Substitutions in an antibody Fv modelled against the Ohr family peroxiredoxin of Enterococcus faecium

The Fv covered a largely helical surface of the Enterococcus faecium Ohr family peroxiredoxin, together with a neighbouring loop and a stretch of strand. This surface was rich in acidic side chains, with basic ones interspersed.

Target sequence (possibly one domain of the protein): IDRPGIHSEGTNPEQLFAAGYASCFNGAVQHMLEENNIESDSEVKARVSLFQLEDGGYRIGVVLEVSLPGLEKDQAEKIAEEAHAFCPYSKATRGNIDVEVTIVE

Starting Fv: VH: EVQLVESGGGLVQPGKSLKLSCEASGFTFSDDSMHWVRQAPGRGLESVAYISKDGSSIKYADAVKGRFTVSRDNAKNLLFLQMNILKSEDTAMYYCAREKQSKMYWGQGTMVTVSS VL: DIQMTQSPSSLPASLGDRVTINCQASQDIKELLNWYQQKPGKAPKLLIYYADSLADGVPSRFSGSGSGRDSSFTISSLESEDIGSYYCQQLYDLPTTFGPGTKLEIK

Here is the predicted structure of the unmutated complex.
């Protein structure tokens, strides 16, 4: 809401999208954990890549890095997949840009 | 372009073995889980085997447990299905399928006929 | 294993009809459900994934909905190229399982 200060270059559009997506996706992860009666901390980081197309235009790609320290890898991947099906940002981007979901330690 | 090409099908007698192969291209094979799915003539689709992207998790349909073995060679972009002790009910078109975030991508299949 | 059922098993329809096929799972599968079209002699073609998302290149007359145990698939206005068999598939638990199929045919 506020304009960046002198020491802040301002957040670029890709970083704002990444923050919104990560926040939304983490909420989806917690929802899926609750639906499965699983308790775990969760953290989601989003990395947005900017690609230049041959015609000089641009597109983005997203990697969602999901941390679920209380779960085994297979279980964490299942929760993340369920969250990806549920998440509003995932629904909004599906079919248009590449979004990768990966489990991290 | 994603391509999956199955091979190794044919006519085989009951009790014998057959090994199916699937060659993958157009994607990073080691990033995705793979499936074998079969369809008997005039029948529906039936899962046969699943193998995770690194091969650490494998599942089989009950009908093939103990007889079939799925494996993958990520360096060569190959998926395999070793089929032992074949029965007439194993007669089907066998499809190789890639799973990425619930999307399934299918090969054209290879036909296996088990008959005396 | 999760059992999947479909209804109807056979569906005669006329061009331009709105067509609905239902799929039921033996347990909650969340939104992890796909729909396929299969033409004779061809591999299945993915139409819908995550219960309601269109696969690439699939016309907007196709749609899916549902969560939990009950899902449905709709063609808003049937075209001649839509004739074939339709299958649902749950991807919630392994082994993934398919419905028995619905044969869509011209009246």
């Amino acid at each position: 809401i506020d304009r960046p200060g002198i020491h802040s270059e301002g957040t670029n559009p890709e970083q704002l999208f990444a923050a919104g997506y990560a926040s939304c996706f983490n909420g989806a992860v917690q929802h899926m954990l609750e639906e499965n009666n699983i308790e775990s901390d969760s953290e989601v980081k989003a990395r947005v890549s900017l690609f230049q197309l041959e015609d000089g235009g641009y597109r983005i790609g997203v990697v969602l890095e999901v941390s679920l320290p209380g779960l085994e890898k297979d279980q964490a991947e299942k929760i993340a997949e369920e969250a990806h099906a549920f998440c509003p940002y995932s629904k909004a981007t599906r079919g248009n840009i590449d979004v990768e979901v990966t489990i991290v330690e | 372009e994603v391509q999956l090409v199955e091979s190794g099908g044919g006519l085989v007698q009951p009790g014998k073995s057959l090994k199916l192969s699937c060659e993958a291209s157009g994607f990073t094979f080691s990033d995705d889980s793979m499936h074998w799915v079969r369809q008997a003539p005039g029948r529906g689709l039936e899962s046969v085997a699943y193998i995770s992207k690194d091969g650490s998790s494998i599942k089989y349909a009950d009908a093939v447990k103990g007889r079939f073995t799925v494996s993958r060679d990520n360096a060569k972009n190959l998926l395999f299905l070793q089929m032992n002790i074949l029965k007439s009910e194993d007669t089907a078109m066998y499809y190789c399928a890639r799973e990425k975030q619930s999307k399934m991508y299918w090969g054209q299949g290879t036909m296996v006929t088990v008959s005396s | 294993d999760i059992q999947m059922t479909q209804s109807p098993s056979s569906l005669p329809a006329s061009l331009g009809d709105r067509v609905t096929i239902n799929c039921q799972a033996s347990q909650d599968i969340k939104e992890l459900l796909n729909w396929y079209q299969q033409k004779p002699g061809k591999a299945p073609k993915l139409l819908i994934y995550y219960a309601d998302s269109l696969a690439d290149g699939v016309p907007s007359r196709f749609s899916g909905s549902g969560s939990g145990r009950d899902s449905s698939f709709t063609i808003s206005s049937l075209e001649s190229e839509d004739i074939g068999s339709y299958y649902c598939q749950q991807l919630y638990d392994l082994p993934t399982t398919f419905g028995p199929g619905t044969k869509l045919e011209i009246k």

All structures and effects on binding described here were computed rather than measured. Numbering is sequential along each chain and follows no antibody scheme. Fv residues are labelled heavy or light, and all others belong to the target. Each mutant was made from and compared with the baseline, the best design up to that point.

(1) Light Y50H + light Y92F gave a large predicted loss. Light Y50 had rested against E81, H84, A85 and R94, while light Y92 had lain along K78 and E82, hydrogen bonding to N36 and, through its backbone, to K78. The mutant could not be placed reliably. A smaller ring at the first position or a missing hydroxyl at the second may have been responsible.

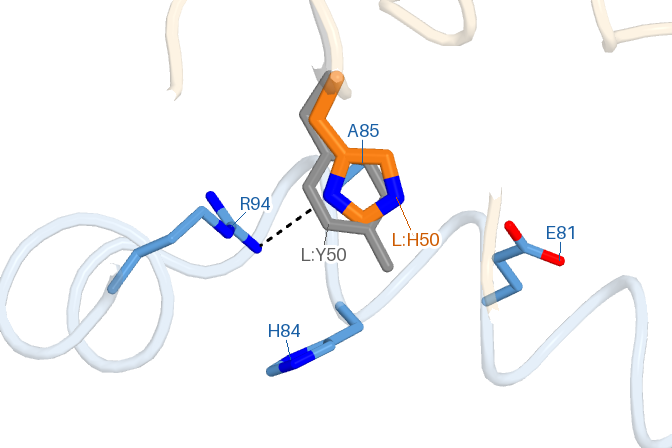
Light Y50H near target E81, H84, A85 and R94, with the old side chain in gray, the new one in orange and target residues in blue. In every panel, a dashed line is a polar contact in that particular model; only those that persist from model to model count as bonds in the text.

(2) With heavy S52Y + heavy S102E + light E31G, predicted affinity decreased sharply. Heavy Y52 reached K73, D74 and E77, where serine had made no lasting contact. However, heavy E102 lost the backbone hydrogen bond to E81, and the salt bridges from light E31 and light D52 to K91 disappeared. These losses may have outweighed the new packing.

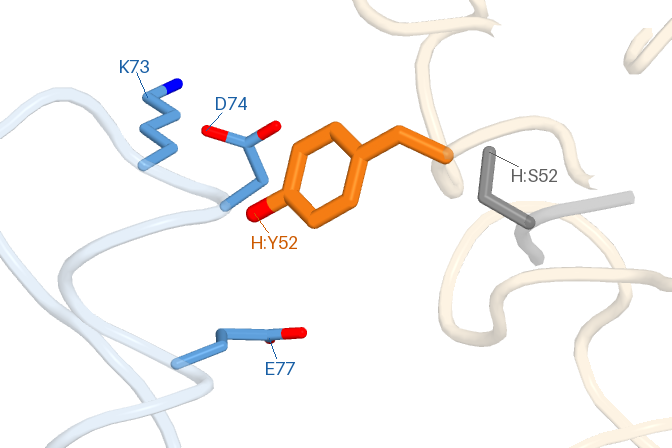
Heavy S52Y beside target K73, D74 and E77.

(3) Light Y50L + light S53D ranked far worse, and no dependable binding mode emerged. Both original residues had touched R94. Aspartate can pair with arginine, but any such attraction apparently failed to compensate for replacing the broad tyrosine ring with a branched aliphatic group.

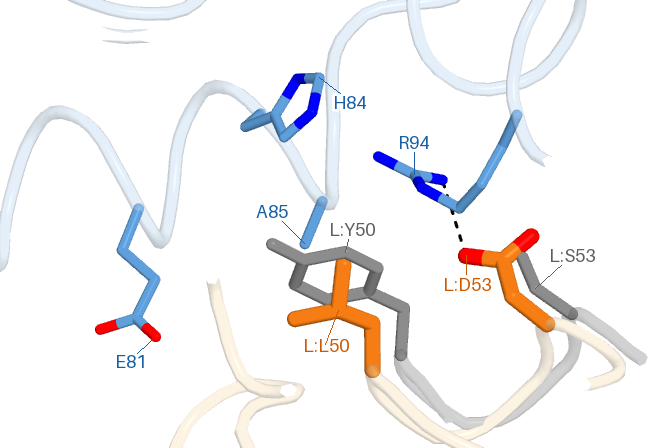
Light Y50L + light S53D with target E81, H84, A85 and R94.

(4) Heavy S52Y + light Y92R increased predicted affinity and became the baseline. Heavy Y52 covered K73, D74 and E77 and hydrogen bonded to E77. Light R92 retained a hydrogen bond to N36 and traded aromatic packing for a salt bridge to E82. Elsewhere, heavy D54 paired with K73, heavy E99 replaced light D93 as the partner of K78, and light D52 released K91. Wider coverage and charge complementarity were both plausible contributors.

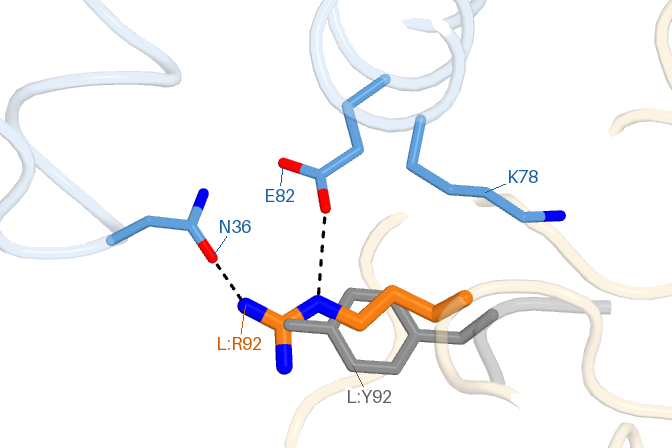
Light Y92R among target N36, K78 and E82.

(5) The modelled interface deteriorated markedly with heavy S102E + light K30R. Light R30 exchanged the lysine's salt bridge to E35 for one to E82 and hydrogen bonded to N36 and the E35 backbone. Heavy S102 had hydrogen bonded to E81, whereas heavy E102 and heavy E99 now both placed negative charge near it. Repulsion among these carboxylates was a likely cost.

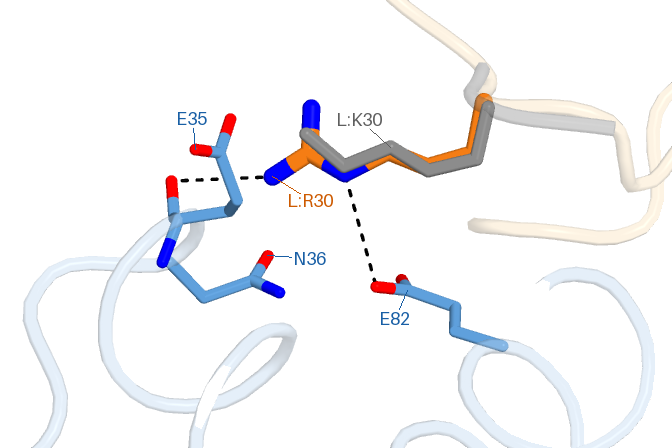
Light K30R with target E35, N36 and E82.

(6) Heavy S57D + heavy Q101Y + light L32N + light T96L was predicted to be strongly deleterious, leaving the complex poorly defined. Heavy Q101 had hydrogen bonded to the backbone of V99 and V101, a role suited to its amide. Heavy S57 had hydrogen bonded to D74, which aspartate might repel, and light L32 had lain against E81 and E82. Light T96 had lacked a stable contact.

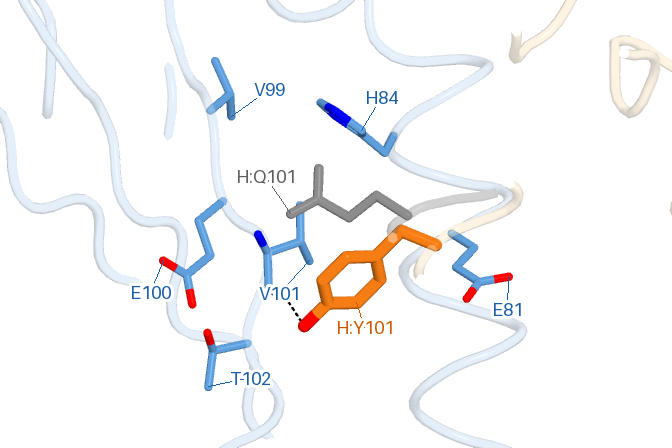
Heavy Q101Y near target E81, H84 and V99 to T102.

(7) A predicted loss followed heavy K100L + heavy S102G + light K30R. Light R30 again engaged E35, N36 and E82, and heavy L100 gave up only a marginal contact with E100. Heavy G102 lost the serine's hydrogen bond to E81, while heavy E99 sat close to that carboxylate. Poorer accommodation of E81 was therefore a possible cause.

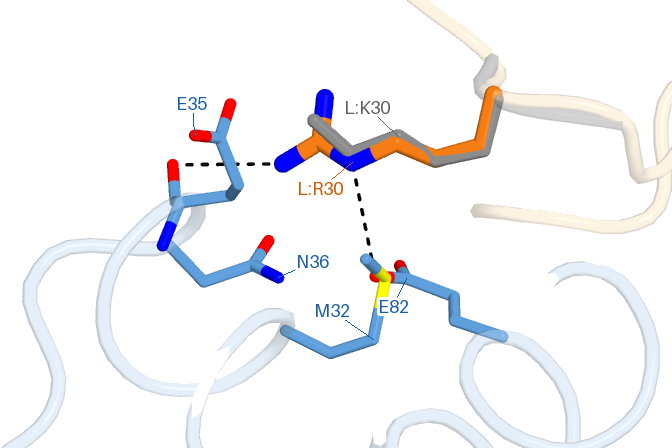
Light K30R beside target M32, E35, N36 and E82.

(8) Heavy D54E + heavy S102R was predicted to be neutral and was not retained. Heavy E54 preserved the salt bridge to K73, and heavy R102 formed one with E81 in place of a hydrogen bond. Any benefit may have been offset by lost packing of heavy Y52 against E77 and of light K30 against E82.

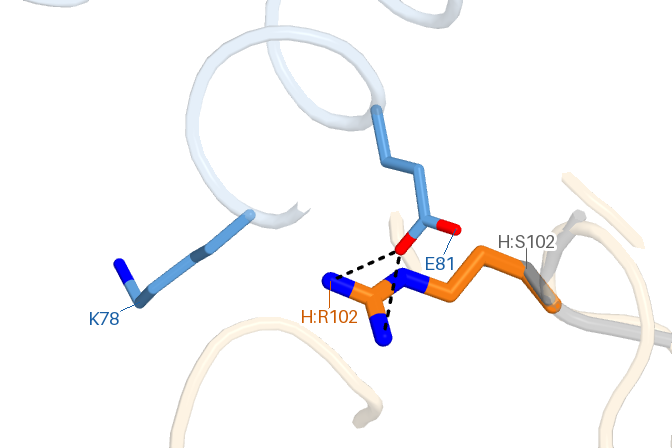
Heavy S102R with target K78 and E81.

(9) Predicted affinity decreased with heavy Y52W + light Y49Q + light S53N. Heavy W52 still covered K73, D74 and E77 but lacked the tyrosine's hydrogen bond to E77. Light N53 stayed against R94, whereas the framework residue light Q49 lost that contact. Either loss could have mattered, despite a new salt bridge from heavy K59 to D74.

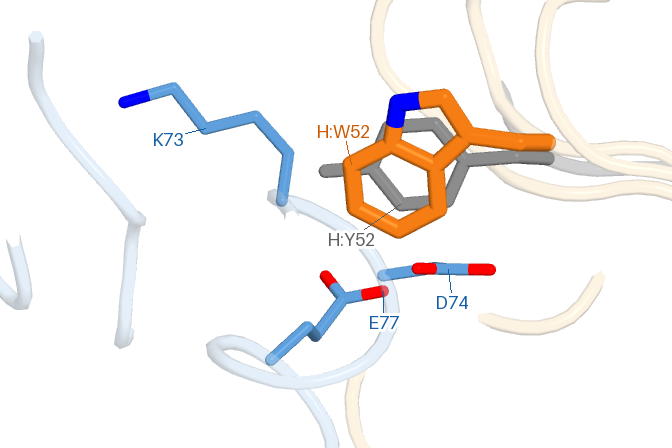
Heavy Y52W near target K73, D74 and E77.

(10) Heavy K100H + heavy Q101M + light L32E + light R92A ranked far worse, with no trustworthy placement. Heavy K100 had only grazed E100. The other substitutions removed the amide that bonded to the target strand, introduced an acid where leucine had met E81 and E82, and removed the arginine that engaged N36 and E82. Each was a plausible liability.

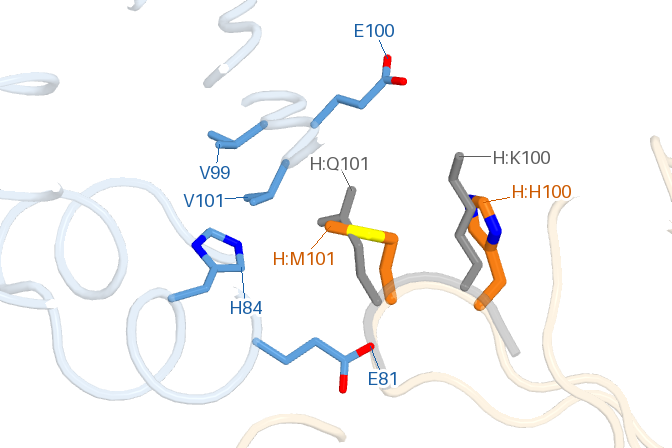
Heavy Q101M + heavy K100H with target E81, H84 and V99 to V101.

(11) For heavy Y52L + heavy S102P + light Y50F + light L91Y, the predicted loss was large and the geometry uncertain. The first three replacements lacked the hydroxyls of residues that had hydrogen bonded to E77 or E81, and proline may also have distorted heavy CDR3. Light L91 had bonded to K78 through its backbone, which a bulkier side chain might have displaced.

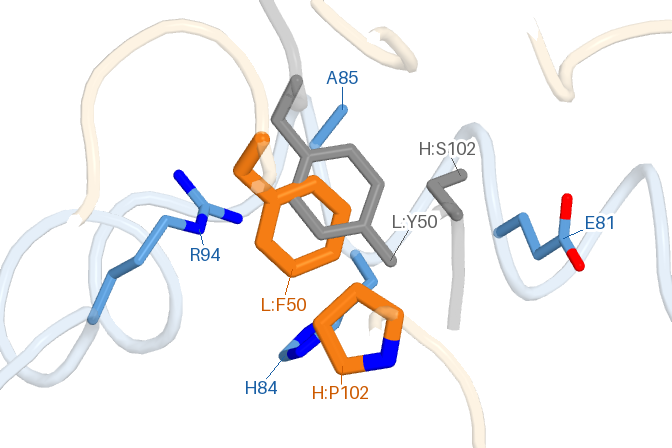
Light Y50F + heavy S102P near target E81, H84, A85 and R94.

(12) Heavy D54E + heavy S56A + heavy K59N + light L94M greatly decreased predicted affinity. Heavy E54 lost the salt bridge to K73, although it had kept it in mutant 8. Heavy N59 lost a faint contact with D74, light M94 no longer met K78, and heavy A56 remained unengaged. Heavy Q101 also lost its hydrogen bond to V101. These scattered changes did not clearly explain so large an effect.

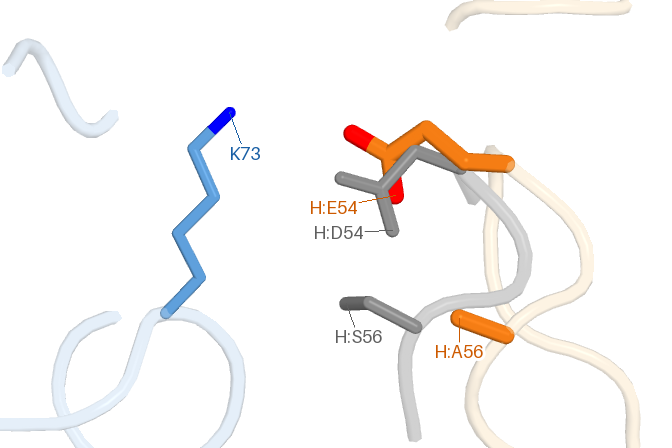
Heavy D54E + heavy S56A beside target K73.

(13) Heavy Y52N + light L32A was predicted to be highly deleterious, and the Fv had no well-defined position. Both side chains became smaller, one where tyrosine had covered K73, D74 and E77, the other where leucine had met E81 and E82. Reduced packing along this helix was a reasonable inference.

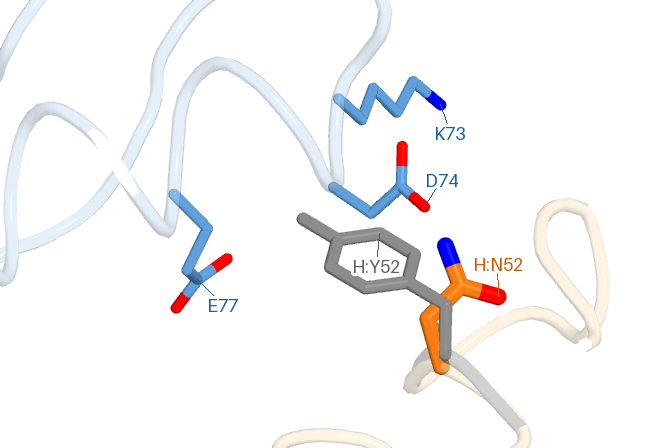
Heavy Y52N laid onto the baseline pose, with target K73, D74 and E77.

(14) The modelled interface improved with light I29V + light K30R + light E31G, and all three were carried forward. Where lysine had paired with E35, light R30 hydrogen bonded to the E35 backbone and took over the N36 hydrogen bond and E82 salt bridge from light R92. Light G31 lost the K91 salt bridge and most contact with A85, while light V29, like isoleucine, made no stable contact. The smaller neighbours may have helped the loop position the arginine, whose guanidinium group can serve several acceptors at once.

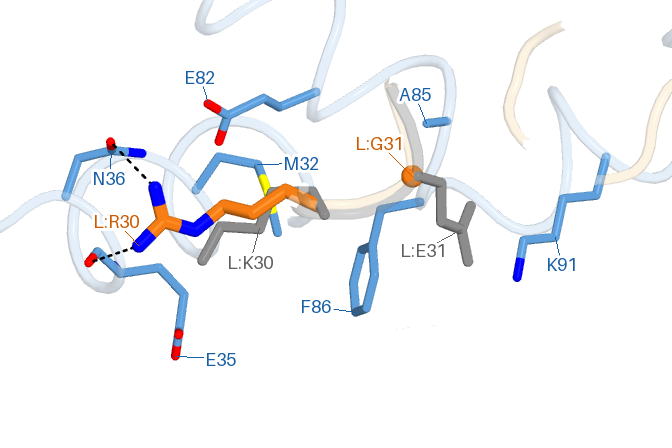
Light K30R + light E31G among target E35, N36, E82, A85 and K91.

(15) Heavy D32Y + heavy E99R + heavy S102E + light S53A produced a predicted gain and became the baseline. Heavy E99 had paired with K78, whereas heavy R99 formed a salt bridge with E81. Heavy E102 replaced a hydrogen bond to E81 with a nearby like charge, but the arginine may have relieved the acidic crowding seen in mutant 5. Light A53 kept contact with R94, and heavy Y32 remained unengaged. Heavy Q101 added packing against V101, and light R30 gained a salt bridge to E35. No single contribution was isolated.

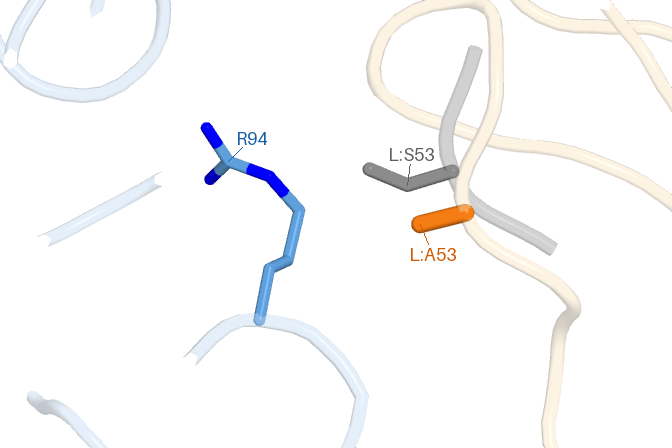
Light S53A beside target R94.

(16) With heavy D54Q + heavy S57K + light Y50N, the design ranked far worse and yielded no reliable complex. Heavy D54 had by then only brushed K73. Lysine might have complemented D74, but was perhaps too long for the close hydrogen bond made by heavy S57. Asparagine probably could not span H84, A85 and R94 as light Y50 had.

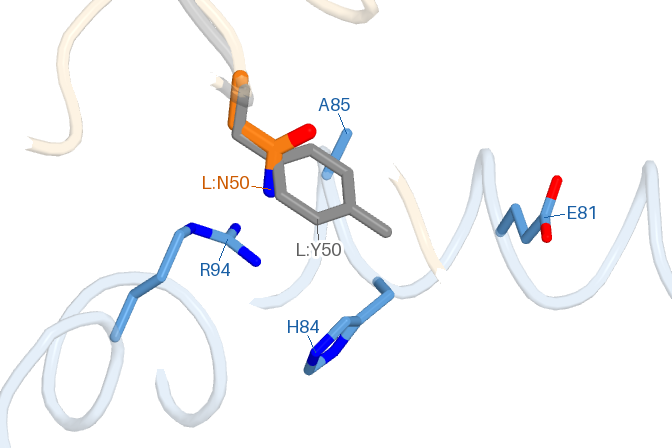
Light Y50N laid onto the baseline pose, with target E81, H84, A85 and R94.

(17) Heavy Y52K + heavy S57E + light L32V caused a steep decrease in predicted affinity. Heavy K52 paired with D74 but abandoned K73 and E77, and heavy E57 put a like charge beside D74 in place of a hydrogen bond. Light V32 reached E82 but not E81. Contacts from heavy K100 to E100 and heavy Q101 to V101 also vanished, suggesting that the disturbance spread to the strand.

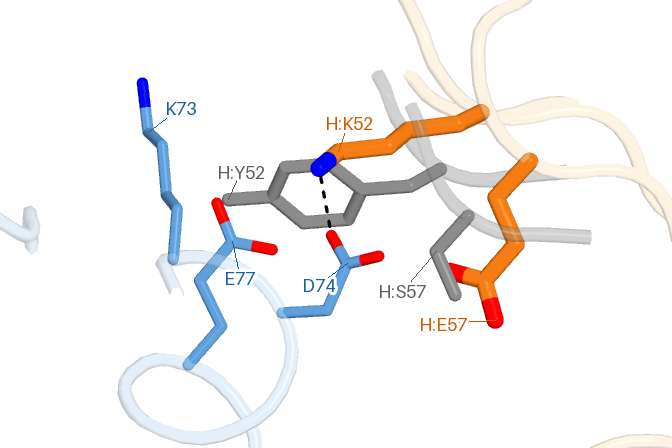
Heavy Y52K + heavy S57E with target K73, D74 and E77.

(18) Heavy Y52D + light Y49G + light Y50T gave a large predicted loss. Heavy D52 paired with K73 but sat near the acidic D74 and lost the ring's packing. Light T50 touched A85 and hydrogen bonded to R94 without reaching H84, and light G49 lost slight contacts with R94 and G95. The new polar bonds seemed a poor exchange for aromatic surface.

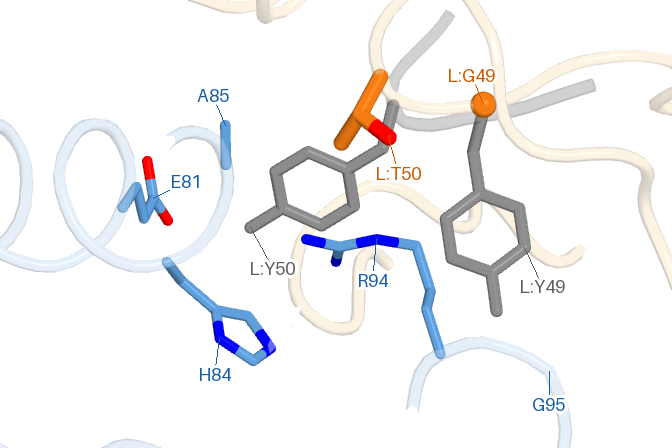
Light Y50T + light Y49G near target E81, H84, A85, R94 and G95.

Mutant 15 was the best design overall, ranking far better than the start with a confidently predicted interface. It carried heavy D32Y + S52Y + E99R + S102E and light I29V + K30R + E31G + S53A + Y92R.

Final Fv: VH: EVQLVESGGGLVQPGKSLKLSCEASGFTFSDYSMHWVRQAPGRGLESVAYIYKDGSSIKYADAVKGRFTVSRDNAKNLLFLQMNILKSEDTAMYYCARRKQEKMYWGQGTMVTVSS VL: DIQMTQSPSSLPASLGDRVTINCQASQDVRGLLNWYQQKPGKAPKLLIYYADALADGVPSRFSGSGSGRDSSFTISSLESEDIGSYYCQQLRDLPTTFGPGTKLEIK

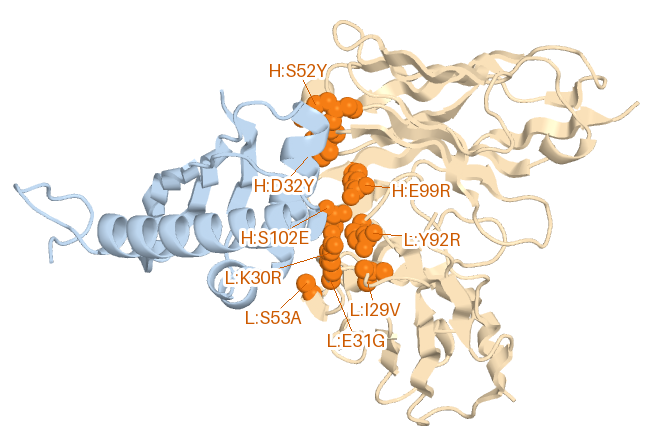
The final complex, with the target in pale blue, the Fv in pale orange and side chains that differ from the start as orange spheres.

Against this target, the predictions favored tyrosine at heavy 52, covering K73, D74 and E77, and at light 50, covering H84, A85 and R94. They also favored glutamine at heavy 101 for the backbone of V99 and V101, leucine at light 32 against E81 and E82, and a small hydroxyl side chain at heavy 57 beside D74. Every mutant that replaced one of these ranked worse, although none was changed alone.

Around these anchors, the favored design met target acids with basic residues: light R30 at E35 and E82, heavy R99 at E81, heavy K53 at E77 and heavy K100 at E100. Light D93 supplied an acid for K78. The predictions argued against shrinking the anchors, trading aromatic packing for an isolated salt bridge, or placing acids beside D74 or E81 without a compensating positive charge.